Side-chain changes in a nanobody directed at a bacterial thioesterase

A surface that mixes hydrocarbon side chains with acids, amides and exposed backbone poses a double problem: a binder must cover the nonpolar parts without stranding polar groups away from water. The site studied here, on a thioesterase superfamily protein from Gammaproteobacteria, was of this kind, and the binder was a 119-residue nanobody. All structures and binding effects described here were computed, not measured.

Target sequence: MTSDDKIPAGFHLVEAAPGFDVHMGNIYIKEAGEKKVLGFRVQDYHLNKAGTCHGGVLTYLADMQLVAVQDQISSNNFHFPTKNLDIDFIAPVPRGAWLEIEADLVRETKGTLYSHAVMKVDDRIVVRTTACYHIAQ

Starting nanobody: QVQLVESGGGLVQAGGSLRLSCTASGRNASSYAMAWFRQAPGKEREFLATVGWGNGITYYMDSVKGRFTISRDKGKNTVYLQMDSLKPEDTAVYYCTASKTQHGLFLYWGQGTQVTVSS

A model of the two together, with the target as the first chain:
């Protein structure tokens, strides 16, 4: 990225093993008190035919709320397959948008993680989402 | 959070071997997936190998497969990188990294250990 496409202050690139997440694009992370905020820059190859961010990309980012809440997980297990993902697409996300994902772990039971998140562009909520993850053996 | 400390770097001649160690400490340190990255001068960071949480499944980049072996001692919360048949091209800072989730996004990083392979 150049200074003209620069990442907002406080965000750092999260390095990934080769695979799906690298193919989707760079994920950034910022410490915000006791929470982590994920950042993502919408690129041209993320766009639907209407010229806005594809709902599938936003769905992928909604699933990533698990990464944002990982420090809140107390389980010694390490595999948390997605059980349910509910997503409200509230407003279109334009080309070049900087998305910030803010999430909280709502509850951890013996077998399930419950979380919710919002995604923002310029402090306006564009997605509201909830998720359940199974706590695998 | 988890703290990672690498050791075992140093100077070695081409064809030689080194074993890097990384010890994890902190809350739930034993439940993290562990990986090694390296960064050669003037180059981007390069993923090398990972060992899965609990299941022990390993994955290697083709460039190091057969020469490097990642392994884990769960009793010591330690991951190892055994590096054999070292080449000058392997000269880099080697980083231990960790992830709490299955996404393979490594949020936690050690300070790095220098490996220098002379001809």
């Amino acid at each position: 990225m150049t200074s003209d496409d620069k990442i907002p202050a406080g965000f750092h690139l999260v390095e990934a093993a080769p695979g799906f997440d690298v193919h989707m694009g760079n994920i950034y992370i910022k410490e915000a008190g006791e929470k982590k905020v994920l950042g993502f820059r919408v690129q041209d190859y993320h766009l639907n035919k209407a010229g806005t961010c594809h709902g599938g990309v936003l769905t992928y980012l909604a699933d990533m709320q698990l990464v944002a809440v990982q420090d809140q997980i107390s389980s010694n297990n390490f595999h948390f397959p997605t059980k349910n993902l509910d997503i409200d697409f509230i407003a279109p996300v334009p080309r070049g948008a900087w998305l910030e994902i803010e999430a909280d772990l709502v509850r951890e039971t013996k077998g399930t993680l419950y979380s919710h998140a919002v995604m923002k562009v310029d402090d306006r909520i564009v997605v509201r989402t909830t998720a359940c993850y199974h706590i695998a053996q | 959070q988890v703290q990672l400390v690498e050791s075992g770097g140093g100077l070695v001649q081409a064809g030689g071997s080194l074993r890097l160690s990384c010890t994890a400490s902190g809350r739930n340190a034993s439940s993290y997936a562990m990986a090694w990255f390296r960064q050669a001068p003037g180059k981007e960071r390069e993923f090398l190998a990972t060992v899965g949480w609990g299941n022990g499944i390993t994955y290697y980049m083709d460039s190091v497969k057969g020469r490097f072996t990642i392994s884990r001692d769960k009793g010591k919360n330690t991951v190892y990188l055994q590096m054999d048949s070292l080449k000058p091209e392997d000269t880099a800072v080697y980083y231990c990294t960790a992830s709490k989730t299955q996404h393979g996004l490594f949020l936690y990083w050690g300070q790095g250990t220098q490996v220098t392979v002379s001809s």

Residues are numbered sequentially along each chain, not by an antibody scheme. In the starting model, the binder's third complementarity-determining region (CDR3) lay against the target helix bearing M64 to D71 and the loops around E15 and F80. Each variant was made from, and compared with, the best design so far.

1. The first variant combined S31→P in CDR1 with Y108→F in CDR3. S31 had rested against target N76, and Y108 had hydrogen-bonded to target D71. The substitutions were predicted to be roughly neutral for affinity and were not kept. P31 only grazed target F78, and F108, lacking the hydroxyl, only grazed target Q70. New contacts from binder Y32 and Y59 may have offset the losses.

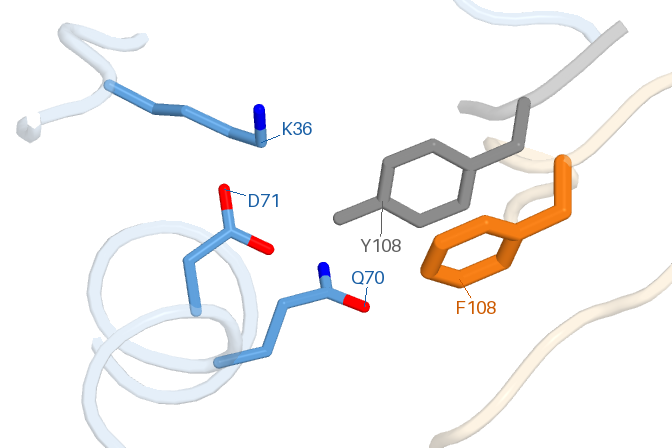
Y108→F is shown with target K36, Q70 and D71, the old side chain in gray, the new in orange and target residues in blue. Throughout, dashed lines are the polar contacts of just the one model drawn; a bond that most other predictions lack is treated as absent in the text.

2. S30→R changed a CDR1 residue with no steady target contact, and T101→N a CDR3 residue touching target L66. Adding them was expected to make binding tighter, and this became the best design so far. R30 reached target N76 and F78, while N101 retained L66, added F80 and hydrogen-bonded to Q70. Either the arginine's reach or the amide's polar partnership could explain the gain.

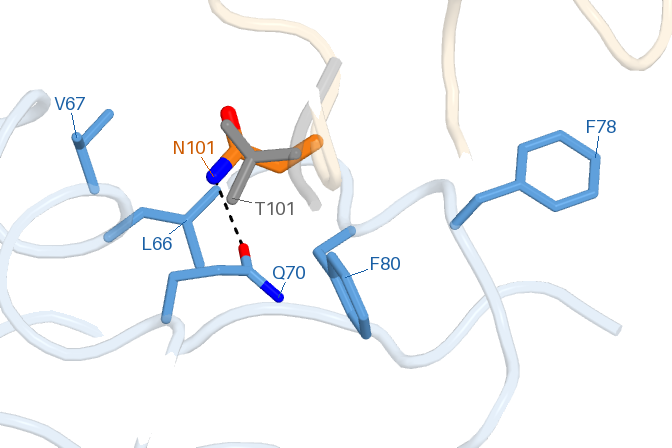
T101→N is shown among target L66, Q70 and F80.

3. Both K100→L and F106→Y lay in CDR3. K100 had touched target Q70, while F106 had lain against target A16 and A17, with a backbone hydrogen bond to E15. With these changes, predicted binding went down. Both new residues kept the old contacts, which therefore did not explain the decline. Losing a positive charge near the target's acidic helix was one possible cause.

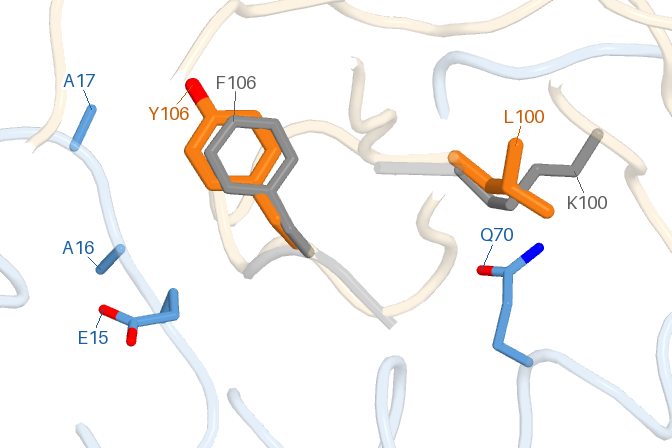
F106→Y and K100→L appear with target E15, A16, A17 and Q70.

4. G54→I in CDR2 accompanied N101→R. G54 had brushed target F78, and N101 had engaged target L66, F80 and Q70. This variant was modelled as binding less tightly than the best design so far. I54 settled against F78, but R101 lost the F80 contact and the Q70 hydrogen bond, and binder H103 parted from target D63. The long arginine may have disturbed the seating of CDR3.

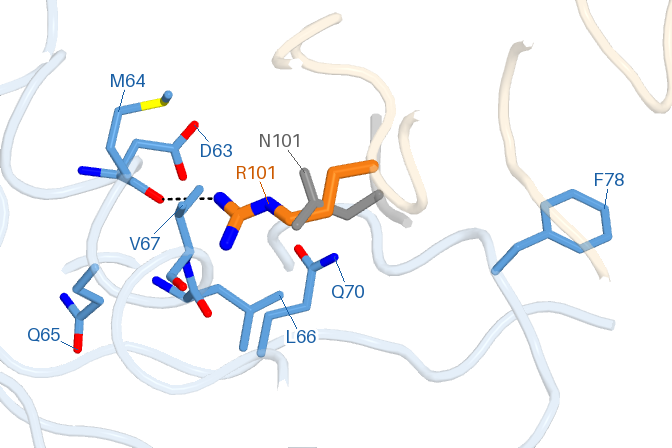
N101→R is shown with target D63, L66, V67 and Q70.

5. K100→E altered the lysine beside target Q70, and L107→W the CDR3 leucine touching target V14, I29 and K36. Weaker binding was computed for the pair. E100 hydrogen-bonded to Q70 but brought its negative charge close to target D71, while W107 exchanged V14 for target V67 and Q70. Charge repulsion was a plausible cause, although the bulky indole could also have contributed.

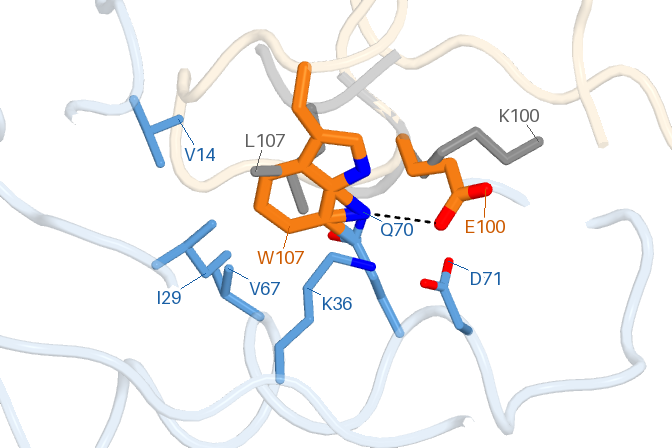
L107→W and K100→E appear with target V14, I29, K36, V67, Q70 and D71.

6. L105→E and L107→F replaced two CDR3 leucines. L105 had nestled among target V14, I27, M64 and V67, and L107 against V14, I29 and K36. The substitutions greatly reduced predicted affinity. E105 lost I27 and V67 and lay near the acidic target D21, while F107 traded K36 for V67 and Q70. Placing a carboxylate in a hydrophobic patch beside a like charge was probably costly, though its effect was not isolated.

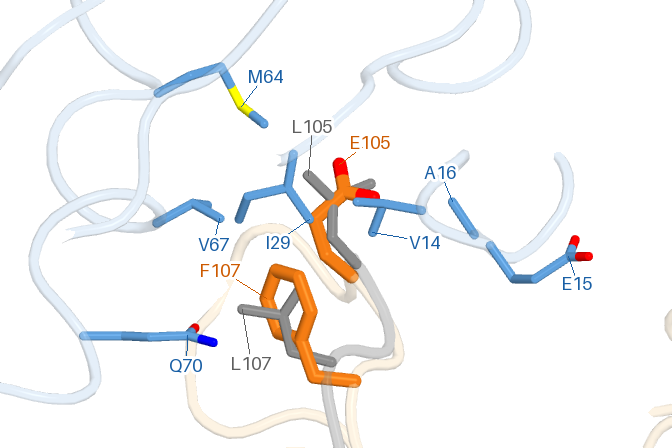
L105→E and L107→F are shown with target V14, I29, M64, V67 and Q70.

7. K100→S shortened the side chain next to target Q70, and L105→N replaced the leucine in the target's hydrophobic patch. Together they were expected to make binding weaker. S100 still touched Q70, but N105 retained only target V14. Asparagine is uncharged and close to leucine in size, which suggested that polarity itself suited this patch poorly; removal of the lysine may also have mattered.

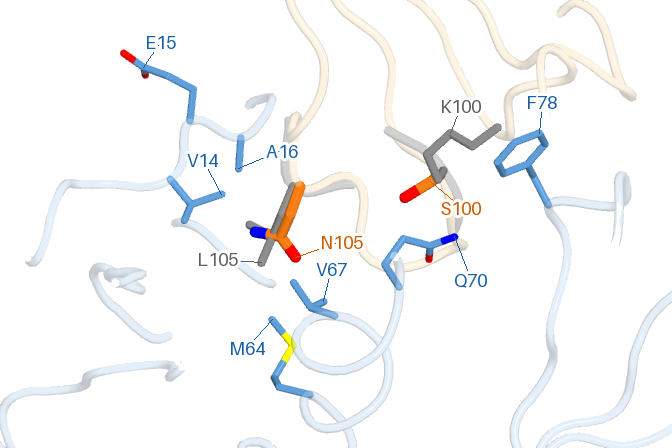
L105→N and K100→S appear with target V14, M64, V67 and Q70.

8. Y59→I changed a CDR2 tyrosine resting on target P18, and G104→Y a CDR3 glycine skimming target E15, A16 and A17. When both were applied, predicted binding stayed about flat, and neither was kept. I59 had no steady contact, whereas Y104 lay against A17 and formed a backbone hydrogen bond with it. That gain may have balanced the losses, which included the contacts of binder N101 and Q102 against target F80.

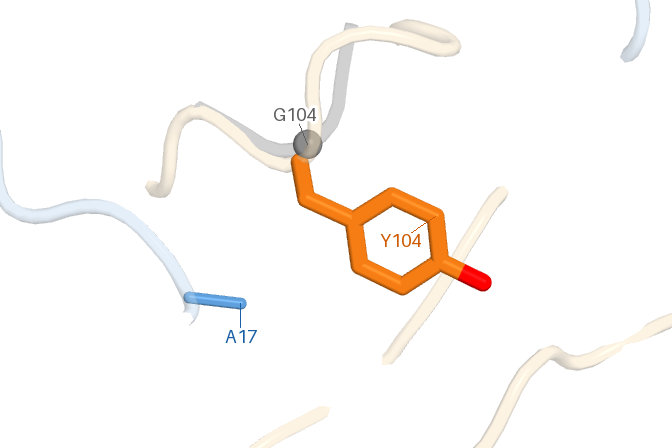
G104→Y is shown beside target A17.

9. S31→D was paired with Y59→R. S31 had made only glancing contact with target F78, and Y59 had covered target P18. The variant was predicted to bind less tightly than the best design so far. D31 remained peripheral, R59 hydrogen-bonded to the P18 backbone, and binder R30 lost target N76. A hydrogen bond may have been poor compensation for an aromatic ring against proline, or the aspartate may have diverted its arginine neighbour.

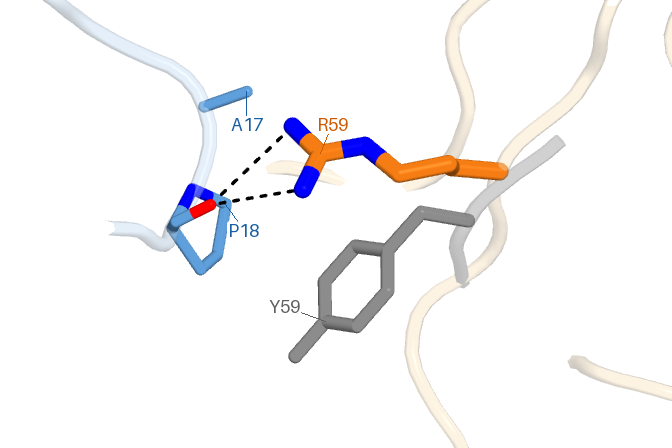
Y59→R is shown beside target A17 and P18.

10. Y59→V and N101→E replaced the ring on target P18 and the amide that met target L66, F80 and Q70. The computed result was weaker binding. V59 made no steady contact, and E101 touched target L66 and V67 but lacked the F80 contact and Q70 hydrogen bond. As with arginine, a longer, charged side chain seemed to fit position 101 less well, although the missing tyrosine could share the blame.

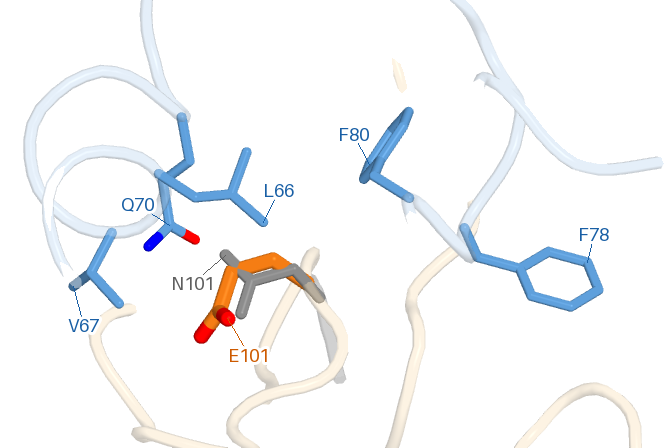
N101→E appears with target L66, V67, Q70 and F80.

11. Y32→F removed a hydroxyl from a CDR1 ring lying against target F78 and H79, and W53→M replaced a CDR2 residue that by then had no steady target contact. The substitutions enhanced predicted affinity, giving a new best design so far. F32 kept the same partners and M53 gained none, so the contacts did not explain the improvement. A less polar ring may have been easier to bury beside F78.

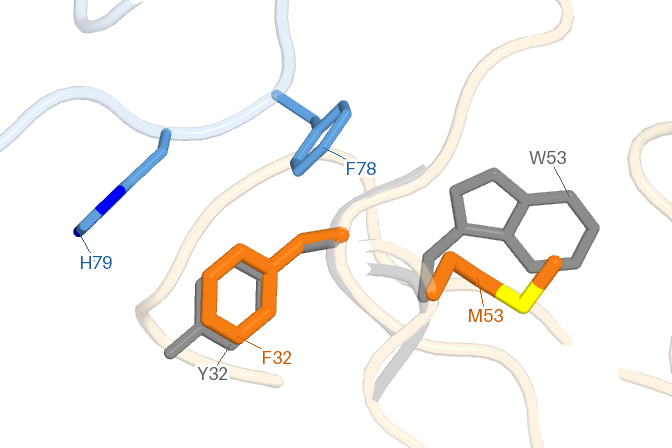
Y32→F and W53→M are shown with target F78 and H79.

12. A29→S and A33→L both fell in CDR1, where A29 had lightly touched target N76 and A33 had lacked a steady partner. Adding them was expected to make little difference to binding, and they were not carried forward. S29 hydrogen-bonded to N76 through its backbone, and L33 brushed target A17. Gains here and in CDR3 were perhaps cancelled as binder F47 and M61 lost target A17 and P18, respectively.

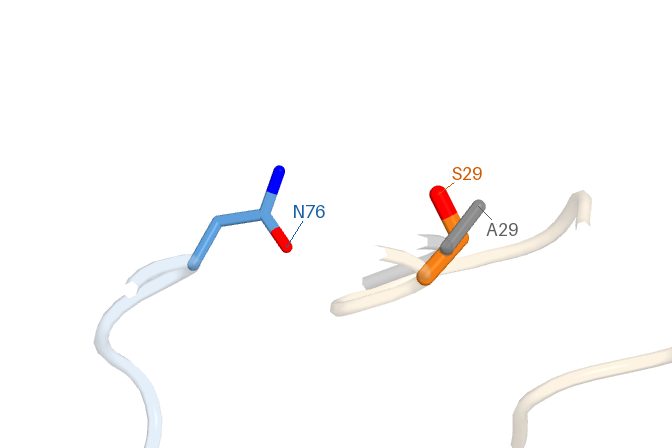
A29→S is shown beside target N76.

13. R30→N was combined with F106→K. R30 had touched target N76 and F78 and hydrogen-bonded to N77, while F106 had lain along target E15, A16 and A17. With both applied, predicted binding fell sharply. N30 made only a hydrogen bond to the N76 backbone, and K106 held E15 but lost both alanines. Reduced coverage of either target loop, or both, probably accounted for the fall.

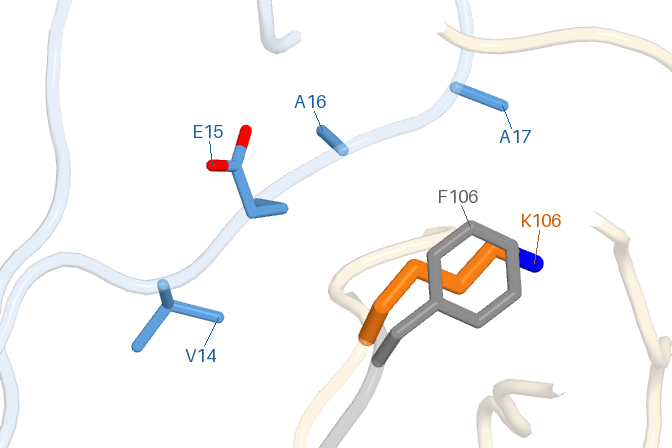
F106→K appears with target V14, E15, A16 and A17.

14. K100→D changed the neighbour of target Q70. H103→Q changed a CDR3 residue that had touched target D63, M64, L66 and V67 and hydrogen-bonded to the D63 backbone. This variant was modelled as binding far less tightly than the best design so far. D100 hydrogen-bonded to Q70 but sat near the like charge of target D71. Q103 kept the backbone bond yet fitted closely against only M64 and V67. Repulsion and a looser fit on the helix may have acted together.

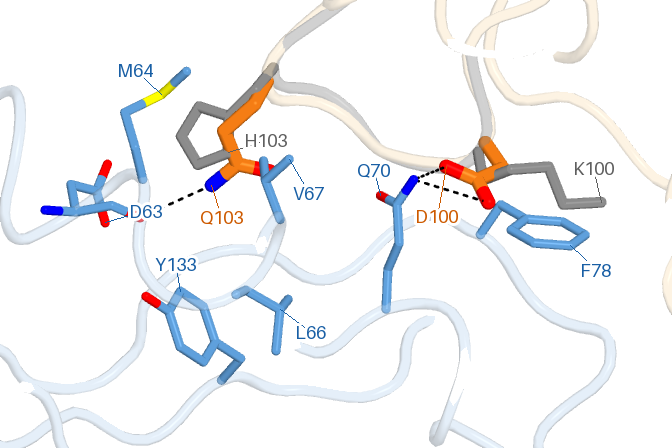
H103→Q and K100→D are shown with target D63, M64, L66, V67 and Q70.

15. F32→Y restored the hydroxyl on the ring beside target F78 and H79, and G104→I enlarged the glycine skirting target E15, A16 and A17. The calculation gave weaker binding. Contacts were essentially unchanged and offered no explanation. The result was consistent with a preference for phenylalanine at position 32, but a β-branched residue at 104 might equally have strained CDR3.

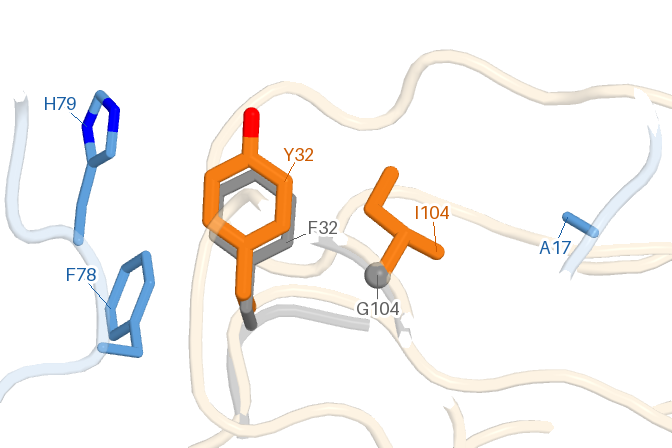
F32→Y and G104→I appear with target A17, F78 and H79.

The best design overall was variant 11, carrying S30→R, Y32→F, W53→M and T101→N. It was predicted to bind far better than the starting nanobody, with moderate confidence in the modelled interface.

Final sequence: QVQLVESGGGLVQAGGSLRLSCTASGRNARSFAMAWFRQAPGKEREFLATVGMGNGITYYMDSVKGRFTISRDKGKNTVYLQMDSLKPEDTAVYYCTASKNQHGLFLYWGQGTQVTVSS

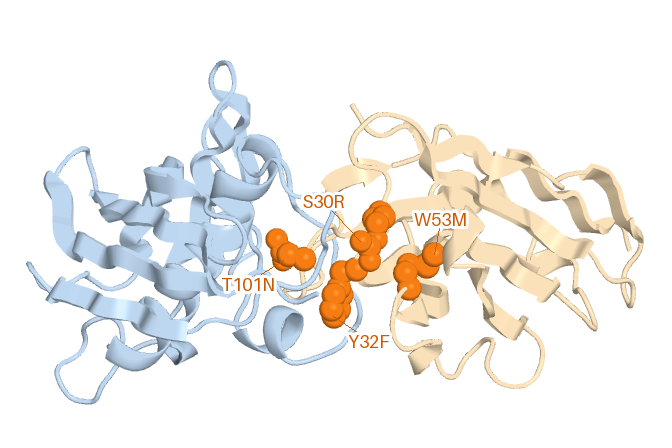
The final complex is shown with the target in pale blue, the binder in pale orange and the side chains that differ from the start as orange spheres.

Because changes always came in pairs, preferences at single positions remained inferences. The predictions favored an interface carried by the binder's CDR3: leucines at 105 and 107 for the hydrophobic surface around target V14, histidine at 103 against the helix, and phenylalanine at 106 along target E15 to A17. They also favored a short amide at 101, able to hydrogen-bond to target Q70, and lysine at 100. Around this core, they preferred a long arginine at 30 and a nonpolar ring at 32 beside target F78, with binder Y59 on target P18. The framework contacts, including the salt bridge from binder R45 to target E15, were not tested by substitution. The predictions argued against acidic side chains near target D21 or D71, polar residues at binder position 105, long charged residues at 101, and giving up the rings at 103 and 106.